Predicted effects of binder mutations against ZnuA from Natrarchaeobaculum sulfurireducens

The target is the periplasmic zinc-binding protein ZnuA of a zinc ABC transporter from Natrarchaeobaculum sulfurireducens; the sequence shown may be one domain of it.

Target sequence: MGPLQRTRRTVSAGLATLTSGRFGTSPYELHVVDRQTDDAIANYHGHWHGSLPSIPVGESVTLEPVVETADGTELSLGADERYRVEVAVVDESIADGESHGDHVTVTGASPGETAVAFRLLSEGDLEWETSEAIDIDVLPE

Starting binder, a 72-residue minibinder: NEEIERLIARARQIKRQIEQYYERARRAGRLRGGRDRIIFLYRILRRVLRKLRKLYRDLGLEEEYRELYREF

Here is the predicted structure of the unmutated complex.
């Protein structure tokens, strides 16, 4: 019962406030790299900076997270690693997210605006997540 | 406090460089070596903000630091 309840409770985008009330410190910092350009286009360290690319309907972007601990250690991410990152889309009718451990793919489903949050899992358990989601637009063809 | 003021100015300078990078990336589509540069700038910003946090905490000004942090 507990693992299933914990999973349902913890996978909600924009909910985790485990670092809430800390003196302006996040236990992790997350950069988003656009795989196509290899540019780091967004950063989360308690709030977001930067922006995600717009996605035409039917097209996808592939995003690579780079996650660092507060002391500057970069985590090794992957399906076969201790750590992996998952994406959560706020409105799945607008965009669809697929998670692959060390990268995520977001596909435009319908024109509109939605947002995504990132979750860091350690051996399958939620370790941390971005408490705010970052906006993403799906453009008409 | 002169040390606090210097560190705030340094953090703002780093933030301006990050903002300039994003503006250039939007205009050009891609900047060569941009991934490493922007991540490096955020690492330096984090270091400066941690020094500021320590100074504010030592002065009992935690709420003021929280407000300052929102700028960055």

Every structure and every binding outcome described here is computed; nothing was measured in the laboratory.

Round 1 makes I39A and R46Q, both on helix 2 of the binder. The double variant is predicted to be a far weaker binder than the starting design, which stays the parent sequence. Before the change, I39 packs against target H31, and R46 forms salt bridges with target E29 and E68. Afterwards the model finds no binding pose it can trust. A plausible reason is the loss of bulk at 39 together with the loss of a positive charge facing two acids, though the pair cannot be separated.

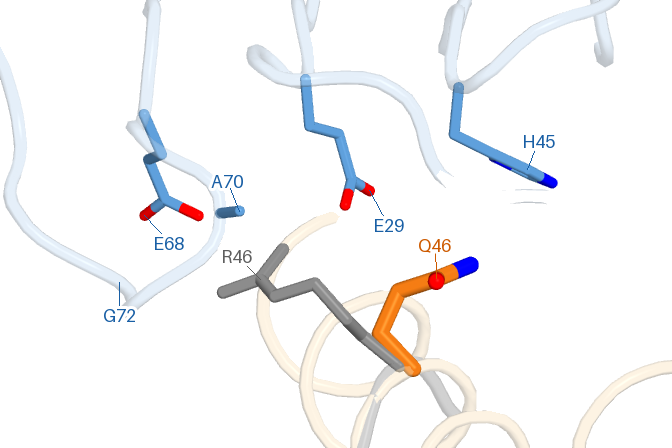
R46Q laid onto the earlier design's pose, with the old side chain in gray, the new one in orange and target residues E29, H45, E68, A70 and G72 in blue. These views use one predicted model apiece and draw its polar contacts as dashes; some don't hold up in repeat predictions, and the text doesn't count them.

Round 2 combines I44Q and R53E on helix 2, Y65F on helix 3 and F72L at the C-terminal end. Assuming the binder acquires all of them, the complex is predicted to be more stable, and this variant becomes the parent sequence. R53 had bonded to the backbone of target F23 and to T25; E53 now bonds to T25, both side chain and backbone, and packs on G24 and T25. F65 packs on G24 and T25, where Y65 made only slight contact with G24. L72 keeps the hydrogen bonds its backbone makes to target H45 and H49, and residue 44 has no steady contact either way. Losing the hydroxyl may let the ring at 65 sit more comfortably against the loop, but the gain belongs to the set.

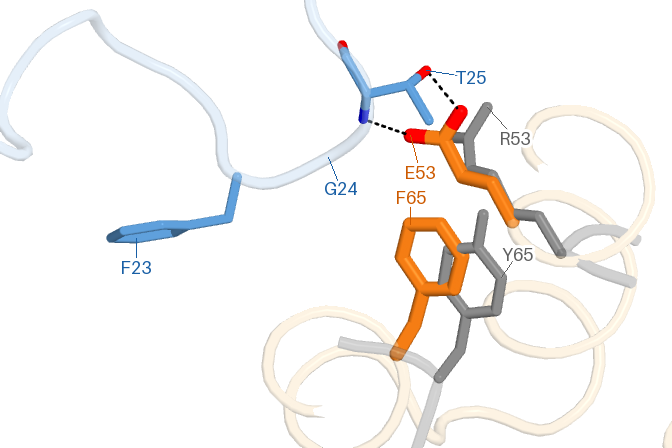
R53E and Y65F beside target residues F23, G24 and T25.

Round 3 tries Y22F on helix 1 with I39L on helix 2. Should both be made, recognition of the target is predicted to deteriorate badly, so the parent sequence stands. Y22 packs on target I41, H49 and G50; F22 loses H49. I39 packs on H31 and A40; L39 keeps only H31. The whole pose shifts, and contacts from Y42 to H45 and from R46 to A70 disappear. Leucine is as large as isoleucine but differently shaped, which may matter in this spot; the round does not say which mutation does the harm.

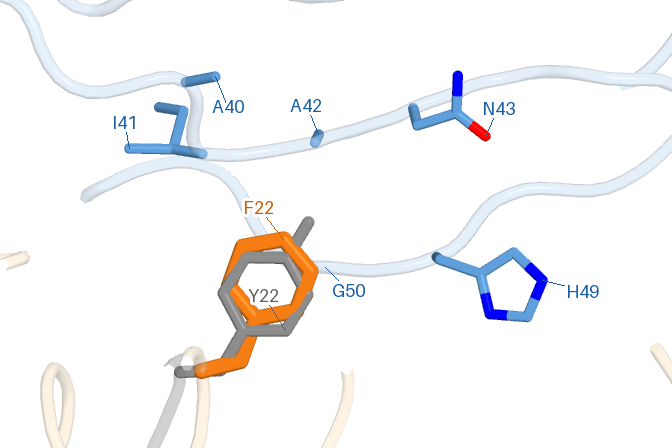
Y22F with target residues A40, I41, A42, N43, H49 and G50.

Round 4 changes four helix 2 residues: R35Y, I39M, R43N and E53V. If these are made, binding is likely to be far poorer by prediction, and the parent sequence is kept. R35 had paired with target D38, and R43 with target E68, while E53 bonded to T25 and I39 packed on H31 and A40. The modelled complex no longer has a dependable arrangement. Removing two positive charges that face acids is a likely contributor, but four simultaneous mutations leave the blame shared.

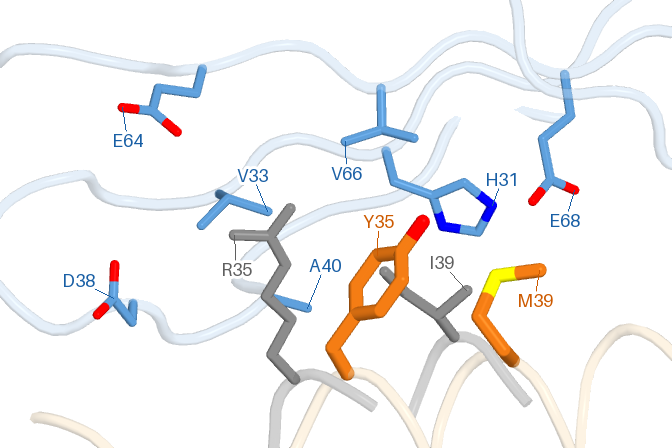
R35Y and I39M with target residues H31, V33, D38, A40, E64, V66 and E68.

Round 5 pairs L31Y, in the loop between helices 1 and 2, with R43K on helix 2. Predicted affinity relative to the parent sequence stays about level, and the parent is not replaced. Residue 31 brushes target D39 before and after. K43 gives up R43's packing on target E68 but keeps the salt bridge. Preserving the positive charge probably explains why this exchange is tolerated.

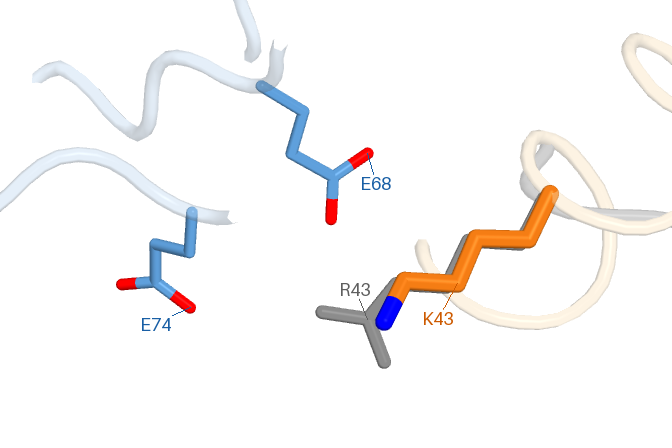
R43K with target residues E68 and E74.

Round 6 introduces K15F on helix 1 and I39V, Y42L and L49V on helix 2. The predicted call is a large reduction in binding, and the parent sequence carries on. Y42 had packed on target H31, N43, H45 and H49, with I39 alongside on H31 and A40; K15 and L49 made only light contacts. With all four mutated, the model cannot place the binder convincingly. Swapping an aromatic ring for leucine amid those histidines may be costly, but this round cannot isolate it.

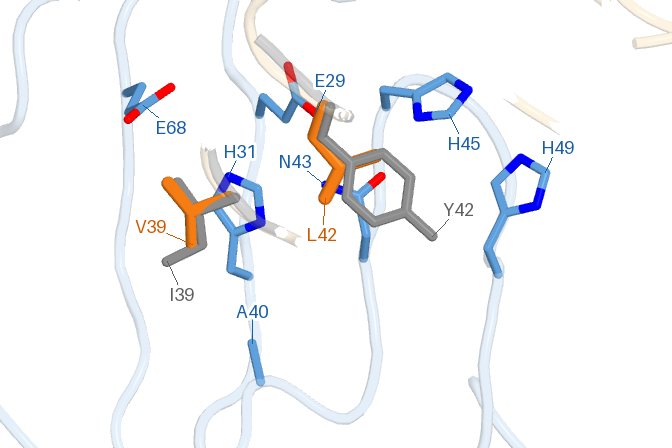
Y42L and I39V laid onto the earlier design's pose, with target residues E29, H31, A40, N43, H45, H49 and E68.

Round 7 makes I39V alone. This variant of the parent sequence is predicted to be a far weaker binder, and it is set aside. V39 still packs on target H31 but loses A40. The side chain is smaller by a single carbon, so the likely inference is that this site depends on isoleucine's full reach. Here the effect is isolated: this small trim is enough on its own to do serious predicted damage.

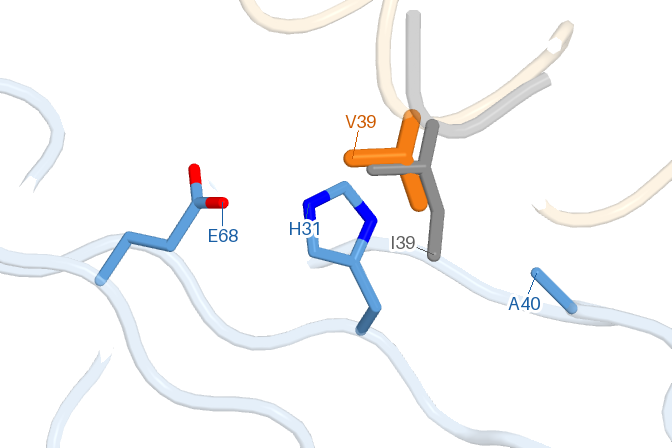
I39V with target residues H31, A40 and E68.

Round 8 makes I38Y, next door on helix 2. Assuming the binder acquires it, the complex is predicted to be far less stable, and the parent sequence remains. On paper the new residue does more: I38 packs on target A40, whereas Y38 also packs on N43 and bonds to the backbone of A42 and N43. Elsewhere, E53 loses its packing on G24 and its bond to the T25 backbone. The larger side chain may disturb the fit at a distance, but the contacts alone do not account for so large a drop.

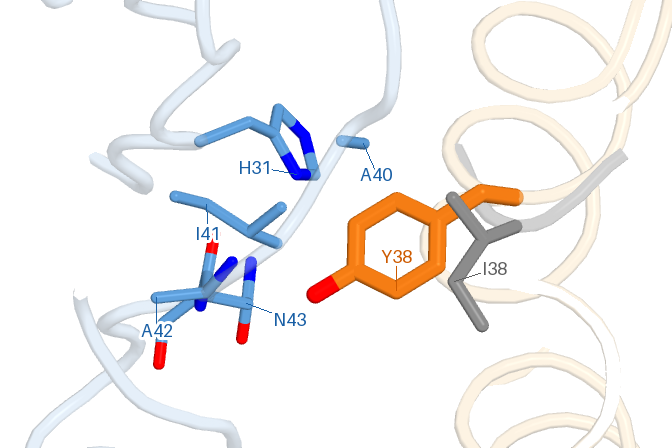
I38Y with target residues H31, A40, I41, A42 and N43.

Round 9 brings together Y22M on helix 1, R43N and R50K on helix 2, and Y69D on helix 3. Should these be made, recognition is predicted to deteriorate severely; the parent sequence is unchanged. Y69 had packed on target G24, T25, H45 and G46 and bonded to the backbone of S26 and H45. R43 had paired with E68, R50 with D71, and Y22 had covered I41, H49 and G50. No reliable pose survives. Losing two tyrosine rings and the charge at 43 could each contribute.

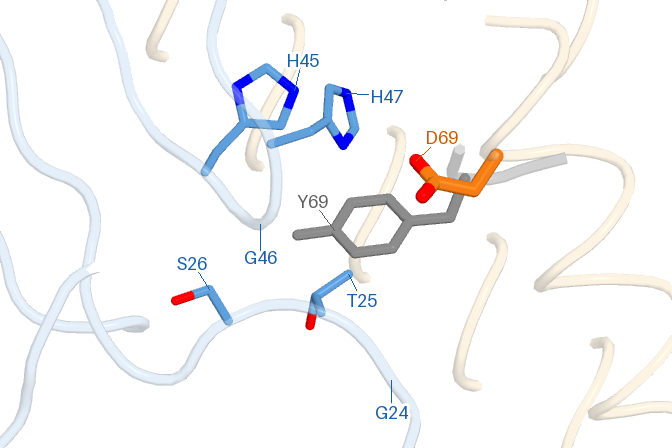
Y69D laid onto the earlier design's pose, with target residues G24, T25, S26, H45, G46 and H47.

Round 10 makes Y42W on helix 2. If it is made, binding is likely to be better by prediction, and W42 enters the parent sequence. W42 packs on the same target residues as Y42 did: H31, N43, H45 and H49. Around it, K15 now packs on H49, Y21 bonds to D39 and R35 regains a salt bridge with E64, while R46 lets go of A70 and E53 of G24. The larger aromatic surface probably suits this histidine-rich patch, and as a single mutation it can take the credit.

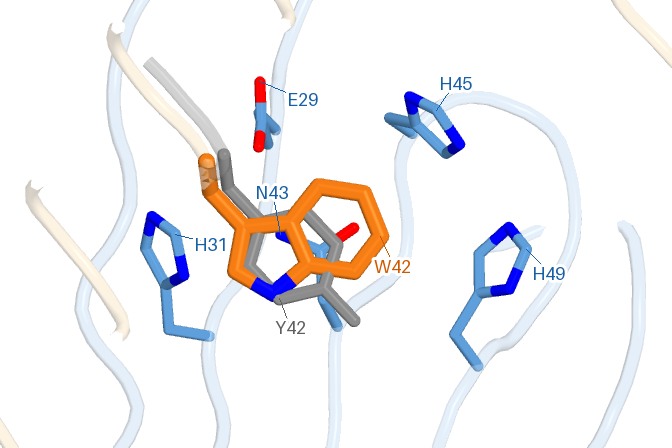
Y42W with target residues E29, H31, N43, H45 and H49.

Round 11 sets W42Y beside K15H on helix 1. Predicted affinity falls relative to the parent sequence, which is retained. Y42 covers the same four target residues as W42, while H15 only grazes H49, where K15 had packed. The Y21 bond to D39 goes, as do F65's packing on F23 and R66's bond to the backbone of R22; R46, E53 and Y69 pick up contacts in exchange. The smaller ring at 42 is a reasonable suspect, in keeping with the previous round, though K15H may share the cost.

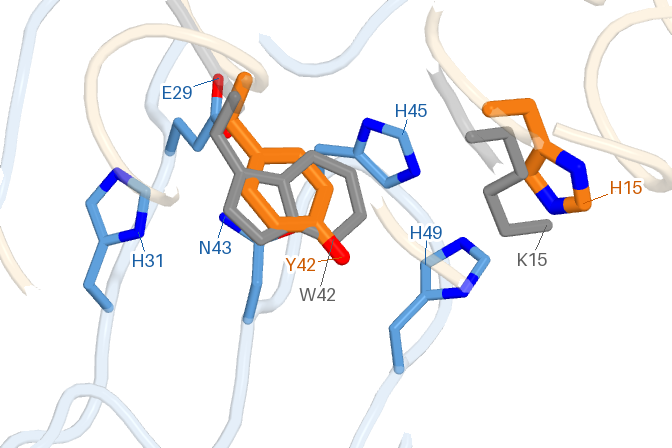
W42Y and K15H with target residues E29, H31, N43, H45 and H49.

Round 12 makes R35H on helix 2. The predicted call is plainly reduced binding, and the parent sequence holds. R35 packs on target V33 and D38 and forms salt bridges with D38 and E64. H35 packs more widely, on V33, D38, D39 and A40, and bonds to D38, but both salt bridges are gone. Histidine is shorter and often uncharged, so the likely loss is charge pairing that the extra packing does not repay.

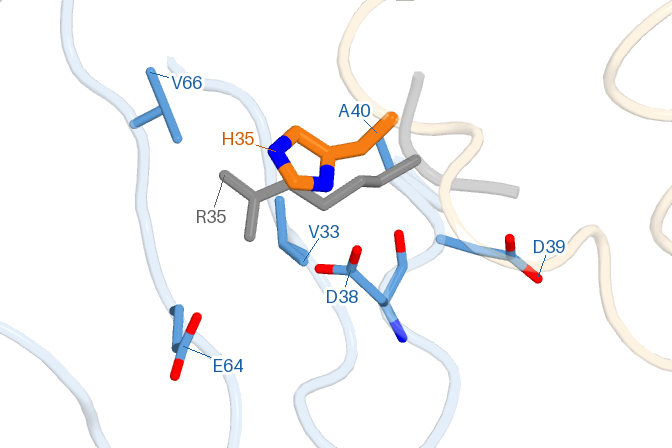
R35H with target residues V33, D38, D39, A40, E64 and V66.

Round 13 joins A25V on helix 1, R30G in the following loop, R57E on helix 2 and Y69H on helix 3. The variant is predicted to be neither clearly stronger nor clearly weaker, so the parent sequence stays. V25 gains packing on target D39, and G30 makes only faint contact where R30 packed on T37. E57 forms a salt bridge with target R22 that R57 could not. H69 keeps packing on T25 and a bond to the H45 backbone but loses G24 and H47. The opposite charge at 57 may offset the thinner contact at 69.

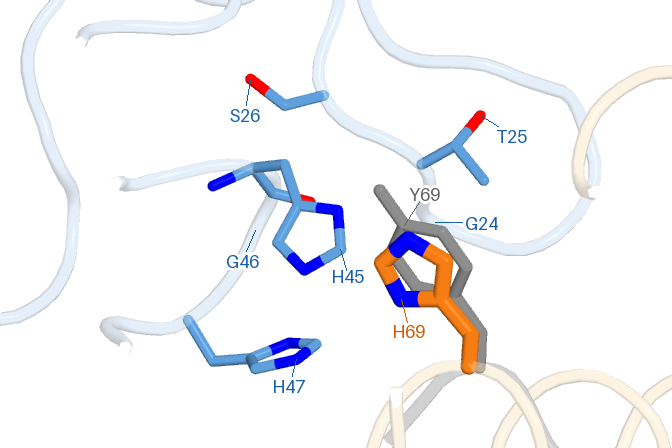
Y69H with target residues G24, T25, S26, H45, G46 and H47.

Round 14 makes F65I on helix 3. Assuming the binder acquires it, the complex is predicted to be far less stable, and the parent sequence is kept. F65 packs on target F23 and T25; I65 reaches only F23, and Y22 loses its packing on I41. The loss of an aromatic ring beside F23 is the likeliest explanation.

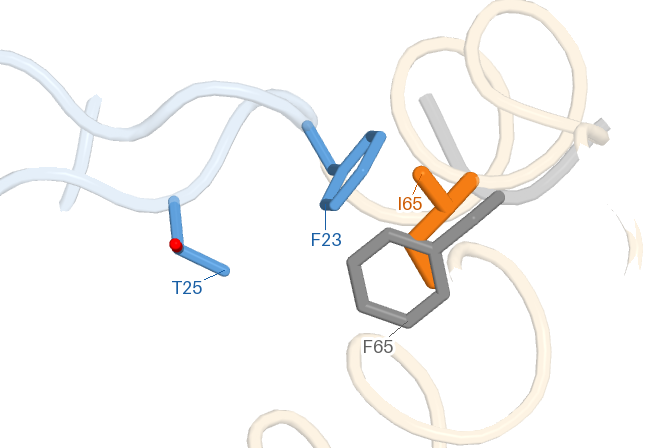
F65I with target residues F23 and T25.

Round 15 makes R30G in the loop and R50Q on helix 2. Should both be made, recognition of the target is predicted to improve, and the pair joins the parent sequence. G30 barely reaches target T37 and D39, where R30 had packed on T37. Q50 keeps the bond to the A70 backbone but drops the packing on A70. Nothing in these contacts explains the gain, and the two mutations are not separated.

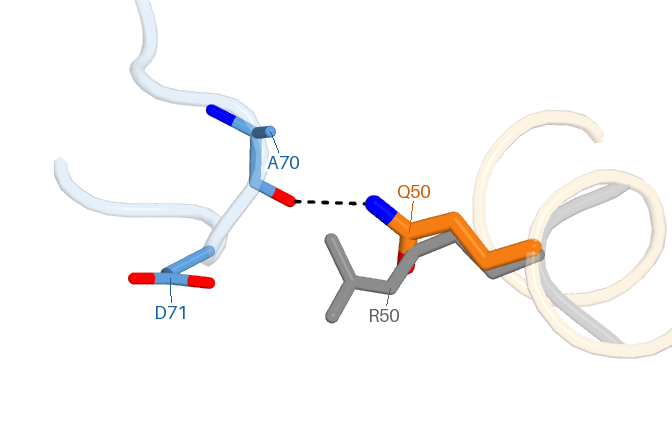
R50Q with target residues A70 and D71.

Round 16 makes Y22E on helix 1 and E53R on helix 2. If these are made, binding is likely to be poorer by prediction, and the parent sequence remains. E22 bonds to and packs on target H49 but abandons I41 and G50. R53 still packs on F23, loses E53's bond to the F23 backbone, and lies close to target R22. Like charges there probably count against it, with the lost ring at 22 a second candidate.

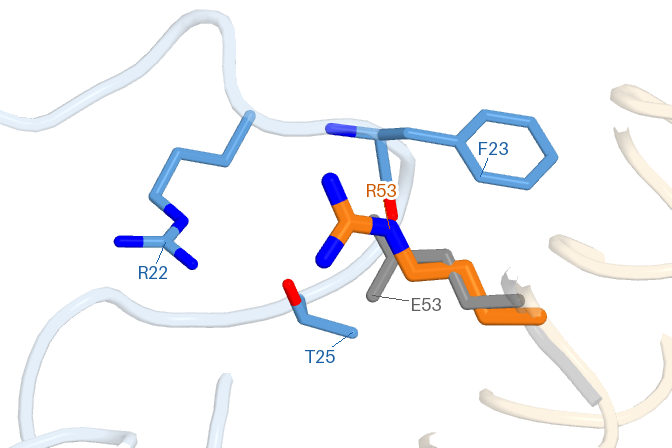
E53R with target residues R22, F23 and T25.

Round 17 makes G30Q in the loop and Y69T on helix 3. Predicted affinity falls far below that of the parent sequence, which is unchanged. Q30 gains packing on target T37, but T69 is left with a faint touch on H47 where Y69 had packed on G24, T25, H45 and H47 and bonded to H45. Y21 and R35 also lose contact with D39. The missing aromatic ring at 69 is the probable main cost, though G30Q came with it.

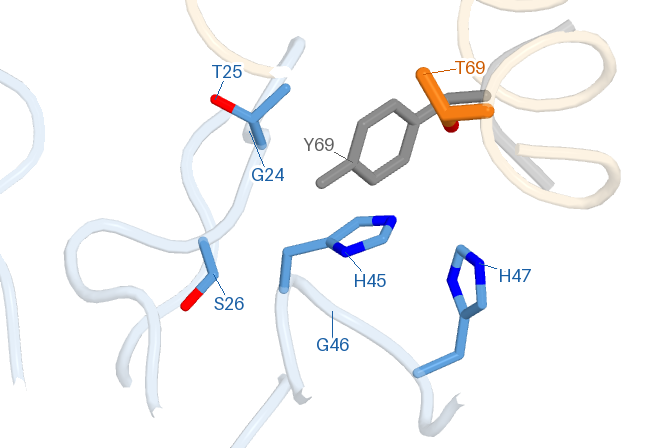
Y69T with target residues G24, T25, S26, H45, G46 and H47.

Round 18 combines R32Y in the loop, R35W and W42D on helix 2, and Y69H on helix 3. The predicted call is greatly reduced binding, and the parent sequence stays. R35 had paired with target D38 and E64, W42 had covered H31, N43, H45 and H49, and R32 had only brushed T37. The model offers no trustworthy placement for the variant. Losing the charge at 35 and the ring at 42 are both likely contributors; Y69H was tolerated within an earlier combination.

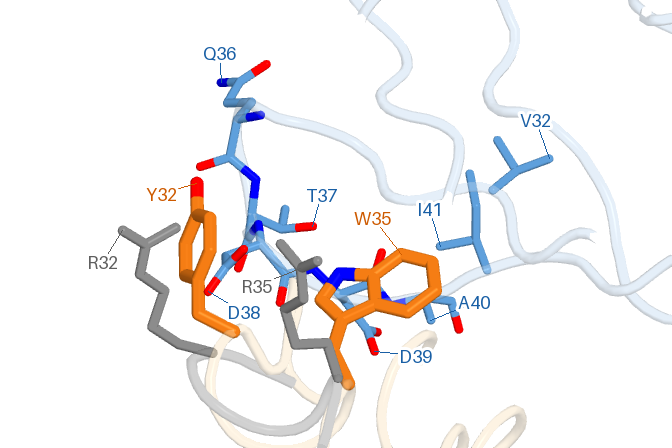
R35W and R32Y laid onto the earlier design's pose, with target residues V32, Q36, T37, D38, D39, A40 and I41.

Round 19 makes L61G, in the loop before helix 3. The variant is predicted to bind about as well as the parent sequence, and does not replace it. L61 only skims target F23, and G61 touches nothing steadily. The backbones of G33 and R35 gain bonds to those of T37 and D38, while Y69 loses its bond to H45. So slight an original contact probably leaves little to lose.

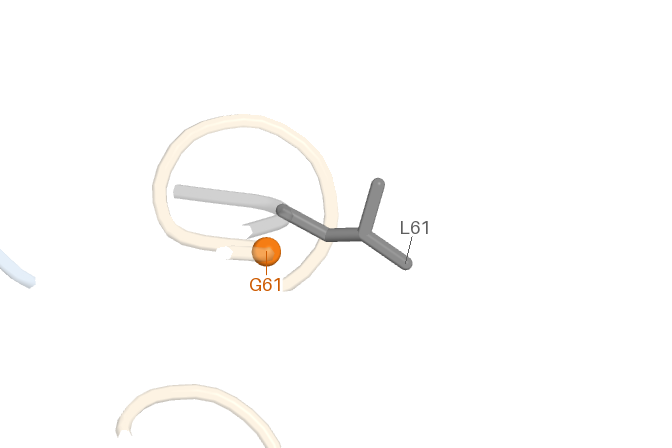
L61G, with no target residue close enough to be drawn.

The best design is therefore the one from round 15, carrying R30G, Y42W, I44Q, R50Q, R53E, Y65F and F72L. It is predicted to bind far better than the start, with a confidently modelled interface.

Final binder: NEEIERLIARARQIKRQIEQYYERARRAGGLRGGRDRIIFLWRQLRRVLQKLEKLYRDLGLEEEFRELYREL

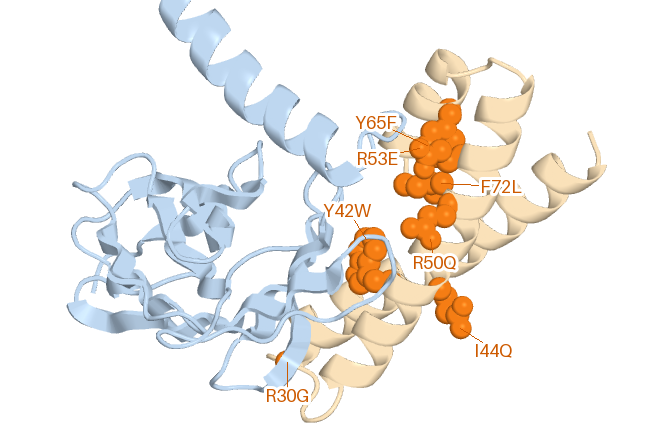
The whole final complex, target in pale blue and binder in pale orange, with the side chains that differ from the start as orange spheres.

What the predictions favor is a binder whose second helix carries the center of the interface. Position 39 wants isoleucine against target H31 and A40: valine alone is badly damaging, and the rounds containing alanine, leucine or methionine all fail too. Position 38 also favors isoleucine over tyrosine, despite tyrosine's extra contacts. Position 42 wants a large aromatic, tryptophan ahead of tyrosine, facing H31, N43, H45 and H49; the rounds with leucine or aspartate there do far worse.

Around that core, the target's acids call for positive charge. Arginine at 35 serves D38 and E64, and histidine is a poorer substitute. Position 43 needs arginine or lysine for E68, and arginine at 46 faces E29 and E68, although the evidence against neutral residues at 43 and 46 comes only from combined mutations.

Near target F23, G24 and T25, phenylalanine at 65 is much preferred to isoleucine. Tyrosine at 69 looks valuable; histidine passes in one combination, while the rounds with threonine or aspartate fare far worse. Tyrosine at 22 is favored, with the same caution about combined mutations. Close to target R22, the predictions lean toward glutamate at 53 and away from added positive charge; glutamate at 57 is tolerated in company but untested alone. Positions 31 and 61 appear forgiving. The broad things to avoid are trimming the isoleucine at 39, stripping out the aromatics, and neutralizing the arginines that face acids. A longer list of contacts is no guarantee of a better prediction, as I38Y shows.